The target is a toxin, or possibly one domain of a toxin, from a bacterium of the Terrabacteria group.

Target sequence: MEIFGSARKHGIADLDIAHAVDHAMAAGEQDDGKVVYLGPDRAGNMLEVVSVLRDDGTEIVIHAMWMRRIYETYLPDKGDTDG

Starting design, a 94-residue minibinder: SLPLILNLLKIIITISKLIGATKAASIAEEIHDFVKNNGETMDPLEFQRLANFGIDKLEKEVDKLGEFDRSGLKVLLRRLRSFIRVYVEARLAQ

The predicted pose of the binder on its target:
Amino acid sequence: MEIFGSARKHGIADLDIAHAVDHAMAAGEQDDGKVVYLGPDRAGNMLEVVSVLRDDGTEIVIHAMWMRRIYETYLPDKGDTDG
Amino acid sequence: SLPLILNLLKIIITISKLIGATKAASIAEEIHDFVKNNGETMDPLEFQRLANFGIDKLEKEVDKLGEFDRSGLKVLLRRLRSFIRVYVEARLAQ
């Protein structure tokens, strides 16, 4: 997995980006060939991480930030119904 | 590489378990164990054929899921097939 400068613009550390992908709780297709991962950083904060796959099989992270509220419906139900 | 394939399979297993797709999770676990045990030692073309057979089974279970879950897992399955293809091509080129 490679991380591009565009993925760092929101100040998320490379190790937190990798942690969120490795522990993804949900995934989705944003565009053809782009995957959005929703997962926790090392401190447990939910991140949205977008990656593309190159033709040579290299996964490139192009976007990472704290998960926006619009993605909450994509997460599996954890029993947190109204807190 | 095998670590990338194994890691993607672990992500697929985790997501499948979280959404309650227990058949999909079970099949993904079988593929993970197959890759872990055979990925370095099995003939690359036989490895690819058997891995893709398992992924075809997994995709049939994923196709039964609701739209959000199906979409996310299907894109991961497509990525998994690509990782396997690249790994096999690299082994054959040596």

The site on the target is a largely nonpolar stretch of strands, including M25 to G28, V35, Y37 and L53, bordered by the acidic D22, E29, D55, D56 and E59. The binder meets it with helices 1 and 4. All structures and outcomes here come from computation, not experiment.

## Mutant 1: I11V, F83P, R85Y

Binder I11, in helix 1, rests against target V21 and D22. In helix 4, F83 contacts target L53 and R85 grazes target D55. Predicted affinity falls, and no reliable complex emerges. Proline may disrupt helix 4, though the three effects cannot be separated.

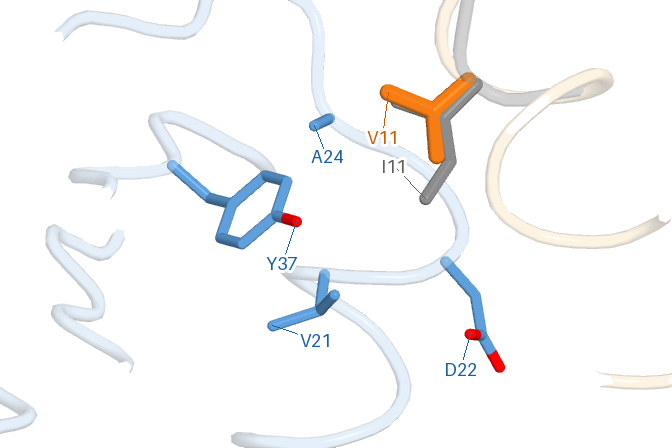
I11V overlaid on the earlier pose, with the old side chain gray, the new one orange and target V21, D22, A24 and Y37 blue. Throughout, dashed lines are the polar contacts of just the one model drawn; only those that persist from model to model count as bonds in the text.

## Mutant 2: I15K, R78E, F83L

I15 in helix 1 lies against target M25 and A26, while in helix 4 R78 forms a salt bridge with target E29 and F83 meets target L53. This is a poorer predicted binder, with an uncertain placement. Charge on a nonpolar patch and repulsion from target E29 are both plausible costs.

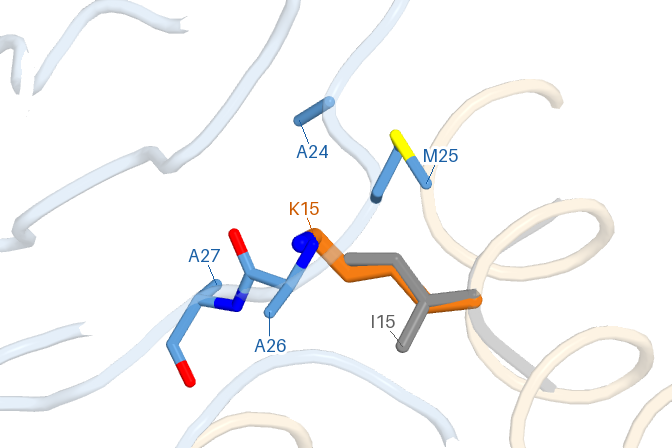
I15K overlaid on the earlier pose beside target A24 to A27.

## Mutant 3: I15V

The isoleucine against target M25 and A26 loses one carbon. The mutant underperforms in silico. Its contacts are unresolved, but valine may be too short to reach this patch.

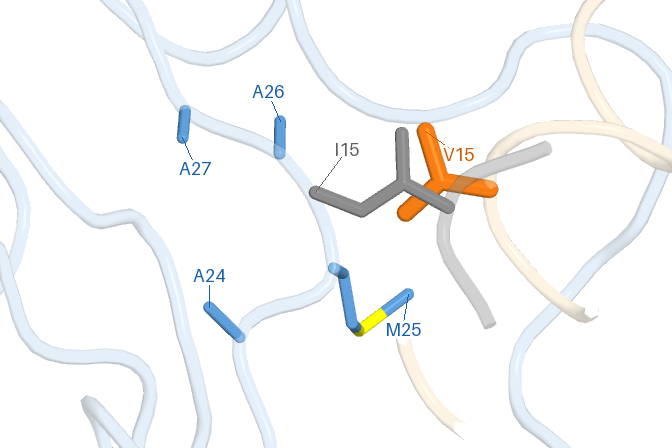
I15V near target A24 to A27.

## Mutant 4: R78Y

Tyrosine replaces the arginine paired with target E29. The mutation is predicted to be damaging. No dependable pose results, and loss of the charge pair is a likely cause.

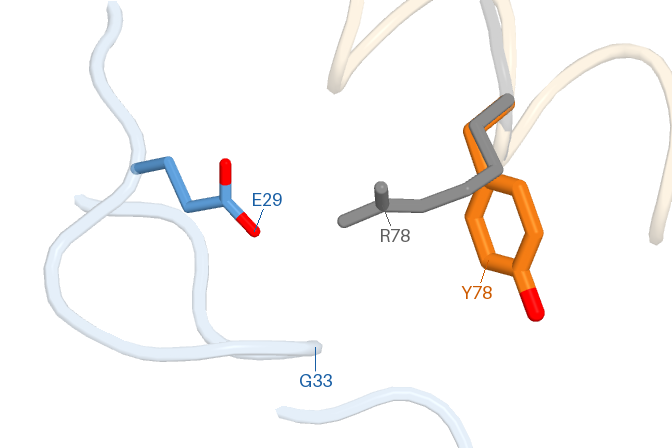
R78Y on the earlier pose, with target E29 and G33.

## Mutant 5: G72A

G72 in helix 4, which just brushes target A27 and G28, gains a methyl group. The design is predicted to bind worse and cannot be placed reliably. The helix may pass too close to the target strand to admit a side chain.

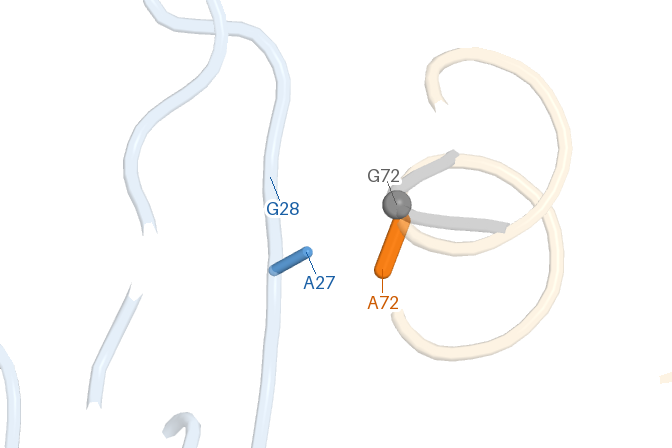
G72A on the earlier pose, facing target A27 and G28.

## Mutant 6: I11R

Arginine replaces the isoleucine against target V21 and D22. Predicted affinity rises, making this the best design so far.

R11 lies along target V21 and Y37, hydrogen-bonds to that tyrosine and forms a salt bridge with target E59. A long nonpolar stem with a positive tip seems to suit this boundary between hydrophobic and acidic surface. Binder F68 also gains target A27, G28 and V36, while binder N7, I15 and I19 lose target D22, M25 and P76, respectively.

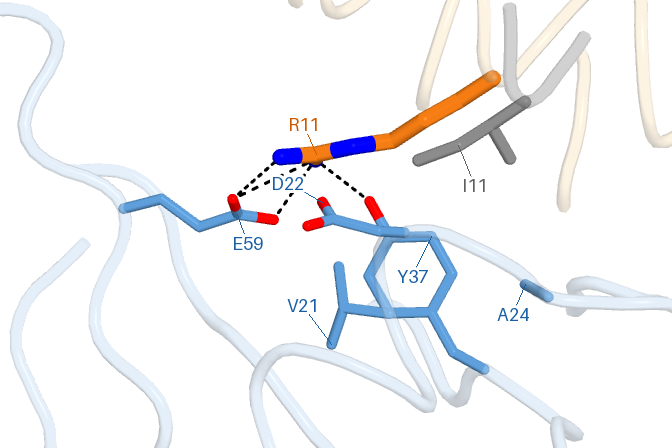
I11R among target V21, D22, Y37 and E59.

## Mutant 7: R11Y, G72Y, R79N

R11 engages target V21, Y37 and E59, and G72 skims target A27 to E29. R79 in helix 4 contacts target V35 and L53, hydrogen-bonds to target G33 and S51, and also pairs with target E59. Predicted affinity falls sharply, leaving no credible pose. Two lost salt bridges and crowding at binder position 72 could each contribute.

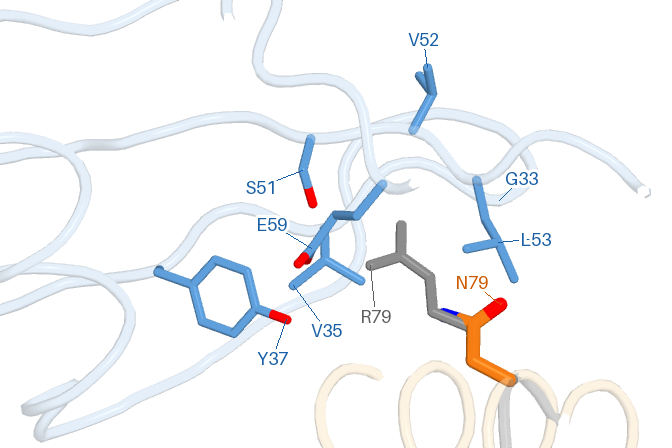
R79N on the earlier pose, near target G33, V35, S51, L53 and E59.

## Mutant 8: K17R, V75R, L76A

K17 in helix 1 has no lasting target contact. In helix 4, V75 sits against target E29, G33 and V35, and L76 against target V35 and Y37. The result is a far poorer predicted binder. Its position is unresolved, but adding charge and removing bulk probably spoil the packing around target V35.

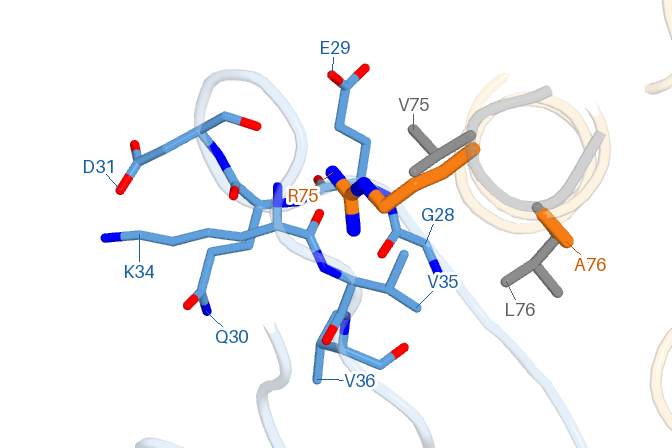
V75R and L76A on the earlier pose, near target G28, E29, K34 and V35.

## Mutant 9: L76Y, R78Y, R79G

L76 covers target V35 and Y37, R78 now only grazes target G33, and R79 reaches target G33, V35, S51, L53 and E59. The combination is predicted to be severely damaging, and no clear complex forms. Bulky rings may fit poorly, and glycine may loosen the helix.

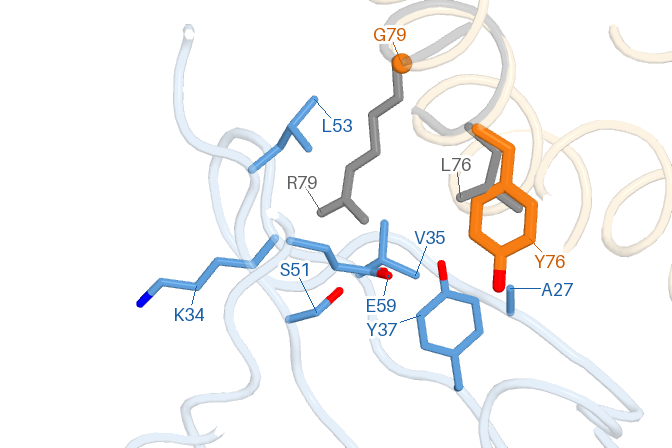
R79G and L76Y on the earlier pose, with target V35, Y37, L53 and E59.

## Mutant 10: D69N

D69 in helix 4 makes only glancing contact with target A27 and Y74. The mutant is predicted to bind far better, and D69N joins I11R in the best design so far.

N69 rests on target A26 and hydrogen-bonds to the backbone of target A27, and binder F68 also gains target A26. Asparagine is about the size of aspartate, but it is neutral and can donate a hydrogen bond, which probably makes it easier to bury against this strand.

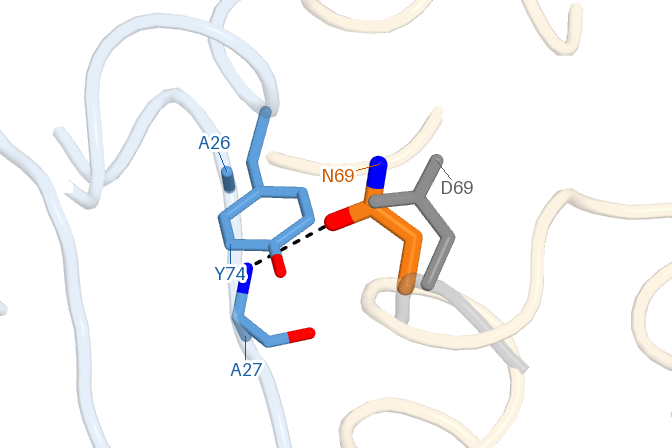
D69N beside target A26, A27 and Y74.

## Mutant 11: R11P, I19V, R79K

R11 holds target V21, Y37 and E59, and I19 in helix 1 skims target M25, A26 and P76. R79 now lies on target L53 and pairs with target D55. Predicted affinity falls.

P11 retains only target Y37, V19 grazes target T81, and K79 keeps both partners while adding a hydrogen bond to the backbone of target L53. Proline is the likeliest culprit, since it removes a salt bridge and can strain a helix, but it is not tested alone.

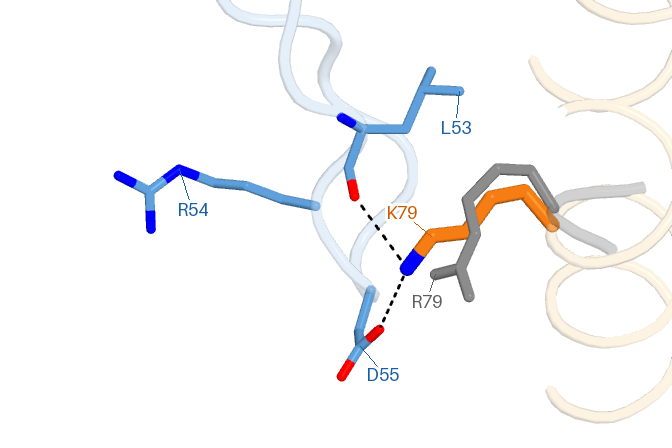
R79K beside target L53, R54 and D55.

## Mutant 12: I15V

In the current background, I15 contacts target A24 and Y37. Shortening it is predicted to be highly damaging. V15 only brushes target A24 and A27 and no longer reaches target Y37. As in mutant 3, side-chain length appears to matter.

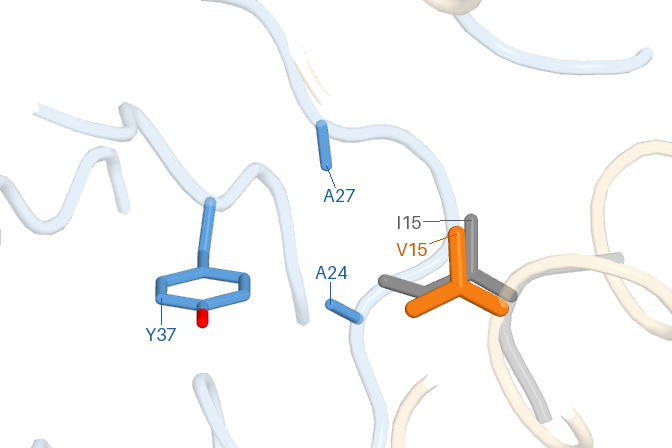
I15V with target A24, A27 and Y37.

## Mutant 13: R11K, L18N, F83A

R11 spans target V21, Y37 and E59, L18 in helix 1 touches target M25, and F83 covers target L53, D55 and G57. Predicted affinity is essentially unchanged, and the mutant is not carried forward.

K11 preserves the packing and salt bridge, N18 keeps target M25 and hydrogen-bonds to the backbone of target A24, and binder T14 gains target H23. A83 has no persistent contact. Gains and losses may cancel, or each may be small.

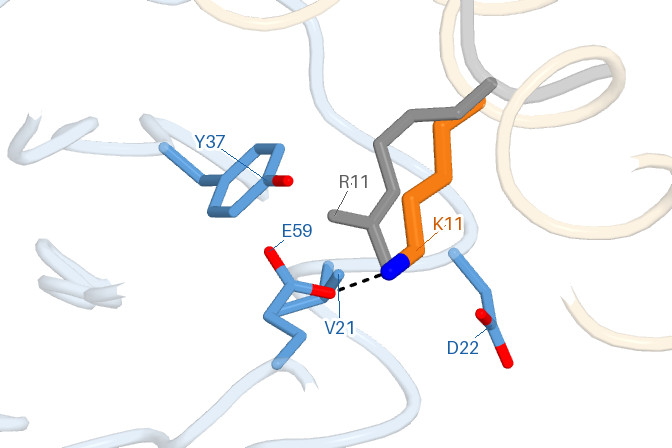
R11K among target V21, D22, Y37 and E59.

## Mutant 14: F83I

Isoleucine replaces the ring over target L53, D55 and G57. The mutation is predicted to be tolerated, without benefit, so F83 stays. I83 still meets target L53 and G57, suggesting that the ring is dispensable.

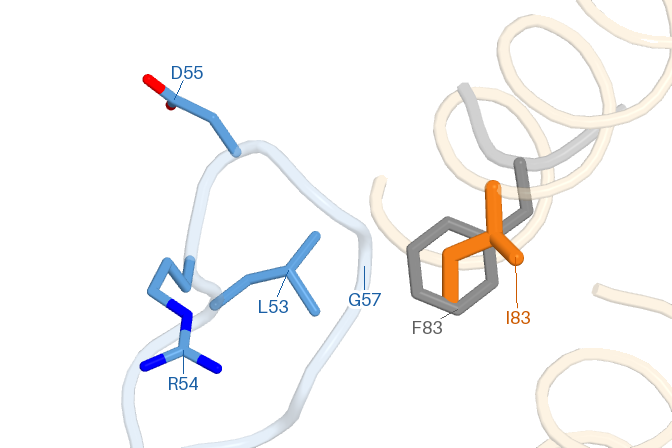
F83I near target L53, D55 and G57.

## Mutant 15: L18N, R79A, F83A

L18 touches target M25, while R79 and F83 both engage target L53 and D55, with F83 also on target G57. This mutant outperforms in silico and becomes the best design so far, carrying all three mutations forward.

N18 again bonds to the backbone of target A24, and A79 keeps target L53. A83 touches target D56 and makes a backbone-to-backbone hydrogen bond with target D55. Binder L4 gains target D56 and T58, and binder T14 gains target H23, although R11 loses its hydrogen bond to target Y37.

Two small side chains may let the target loop settle closer. Mutant 13 shared L18N and F83A but also changed position 11, so no single mutation can take the credit.

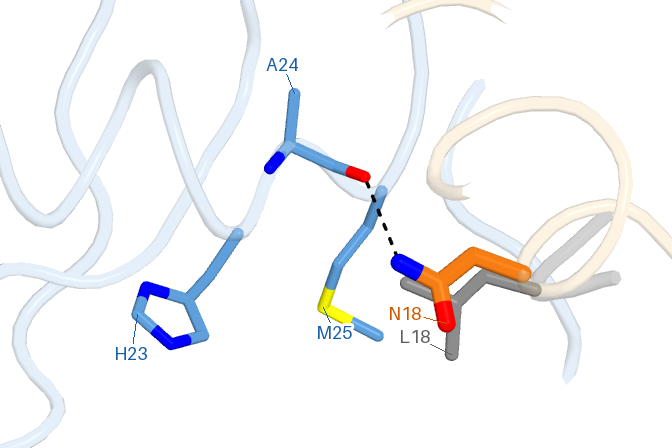
L18N beside target H23, A24 and M25.

## Mutant 16: I15L, L76Q, A83D

I15 contacts target A24, A26 and Y37, L76 also leans on that tyrosine, and A83 meets target D55 and D56. The design is predicted to bind worse.

L15 shifts onto target A24 to A27, Q76 trades packing on target Y37 for a hydrogen bond, and D83 merely grazes target G57. Binder L4 loses target D56 and T58. Reduced cover for the tyrosine and repulsion from the acidic loop are both possible causes.

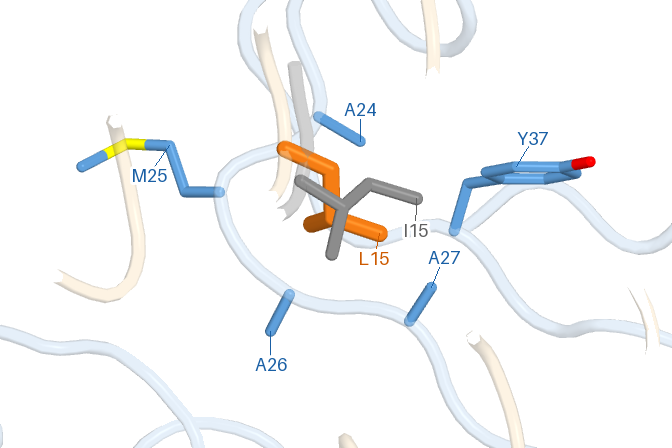
I15L with target A24 to A27 and Y37.

## Mutant 17: L4K, K23E, S82T

L4 in helix 1 lies along target D56 to T58, K23 in helix 2 has no stable target contact, and S82 in helix 4 hydrogen-bonds to the backbone of target D55. Predicted affinity holds level, and none of the three is kept.

K4 adds a salt bridge to target D56 and a hydrogen bond to target T58. T82 still touches target D55 but loses the hydrogen bond, and E23 stays unengaged. The new polar contacts may do little more than replace bonds to water.

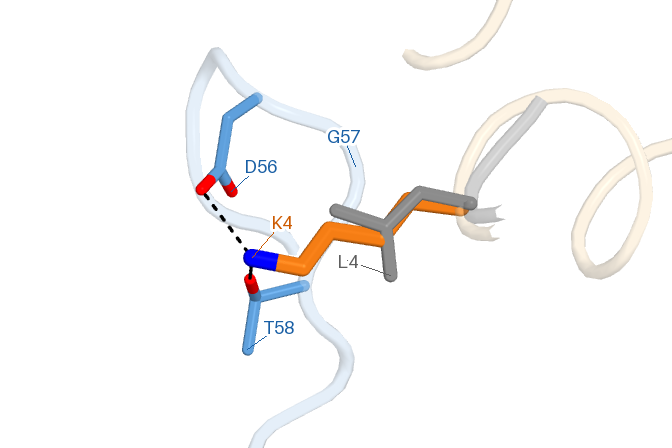
L4K beside target D56, G57 and T58.

## Mutant 18: V75F

Phenylalanine replaces the valine against target E29, G33 and V35. The mutant is predicted to bind about equally well, so V75 remains. F75 adds target K34 and L53, and binder L8 gains target L53, while binder S82 loses packing against target D55. There seems to be room for a ring, but the extra contacts bring no evident reward.

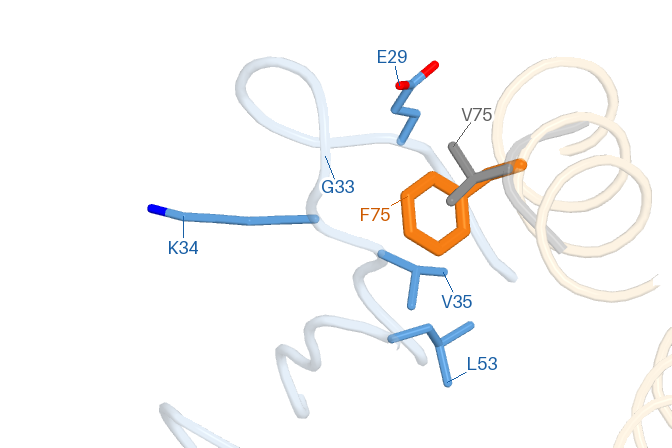
V75F among target E29, G33, K34, V35 and L53.

## The best design and what the target favors

Mutant 15 is the best overall. It carries I11R, L18N, D69N, R79A and F83A, has a confidently modelled interface, and is a far better predicted binder than the start.

Final sequence: SLPLILNLLKRIITISKNIGATKAASIAEEIHDFVKNNGETMDPLEFQRLANFGIDKLEKEVDKLGEFNRSGLKVLLRALRSAIRVYVEARLAQ

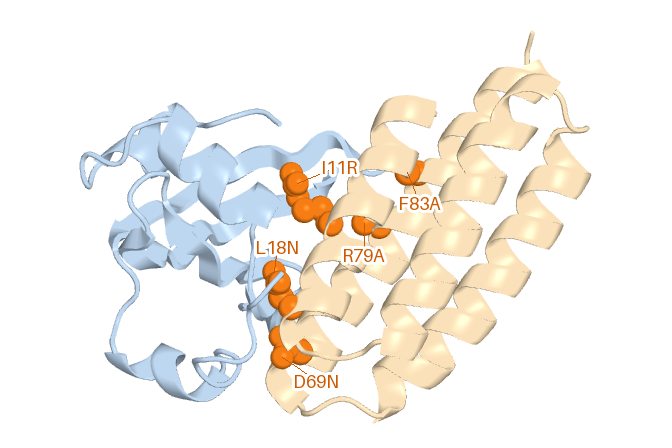
The final complex, with the target pale blue, the binder pale orange and side chains that differ from the start as orange spheres.

The predictions favor nonpolar packing across the target strands, supplied by binder I15, F68, V75 and L76. Position 15 prefers isoleucine to valine, and position 75 accepts valine or phenylalanine. Support for L76 comes only from combined mutations, and F68 contacts a broad patch but is never varied.

Two polar choices have the clearest predicted benefit: a long, positive side chain at binder position 11 that reaches target E59, and a neutral amide at 69 that bonds to the backbone of target A27. Asparagine at 18 and alanines at 79 and 83 are favored as a set.

The predictions argue against shortening binder I15, enlarging G72 or replacing R78 with tyrosine. Less directly, they disfavor proline in the contacting helices, charge on the nonpolar patch, and an acidic side chain facing target D55 and D56.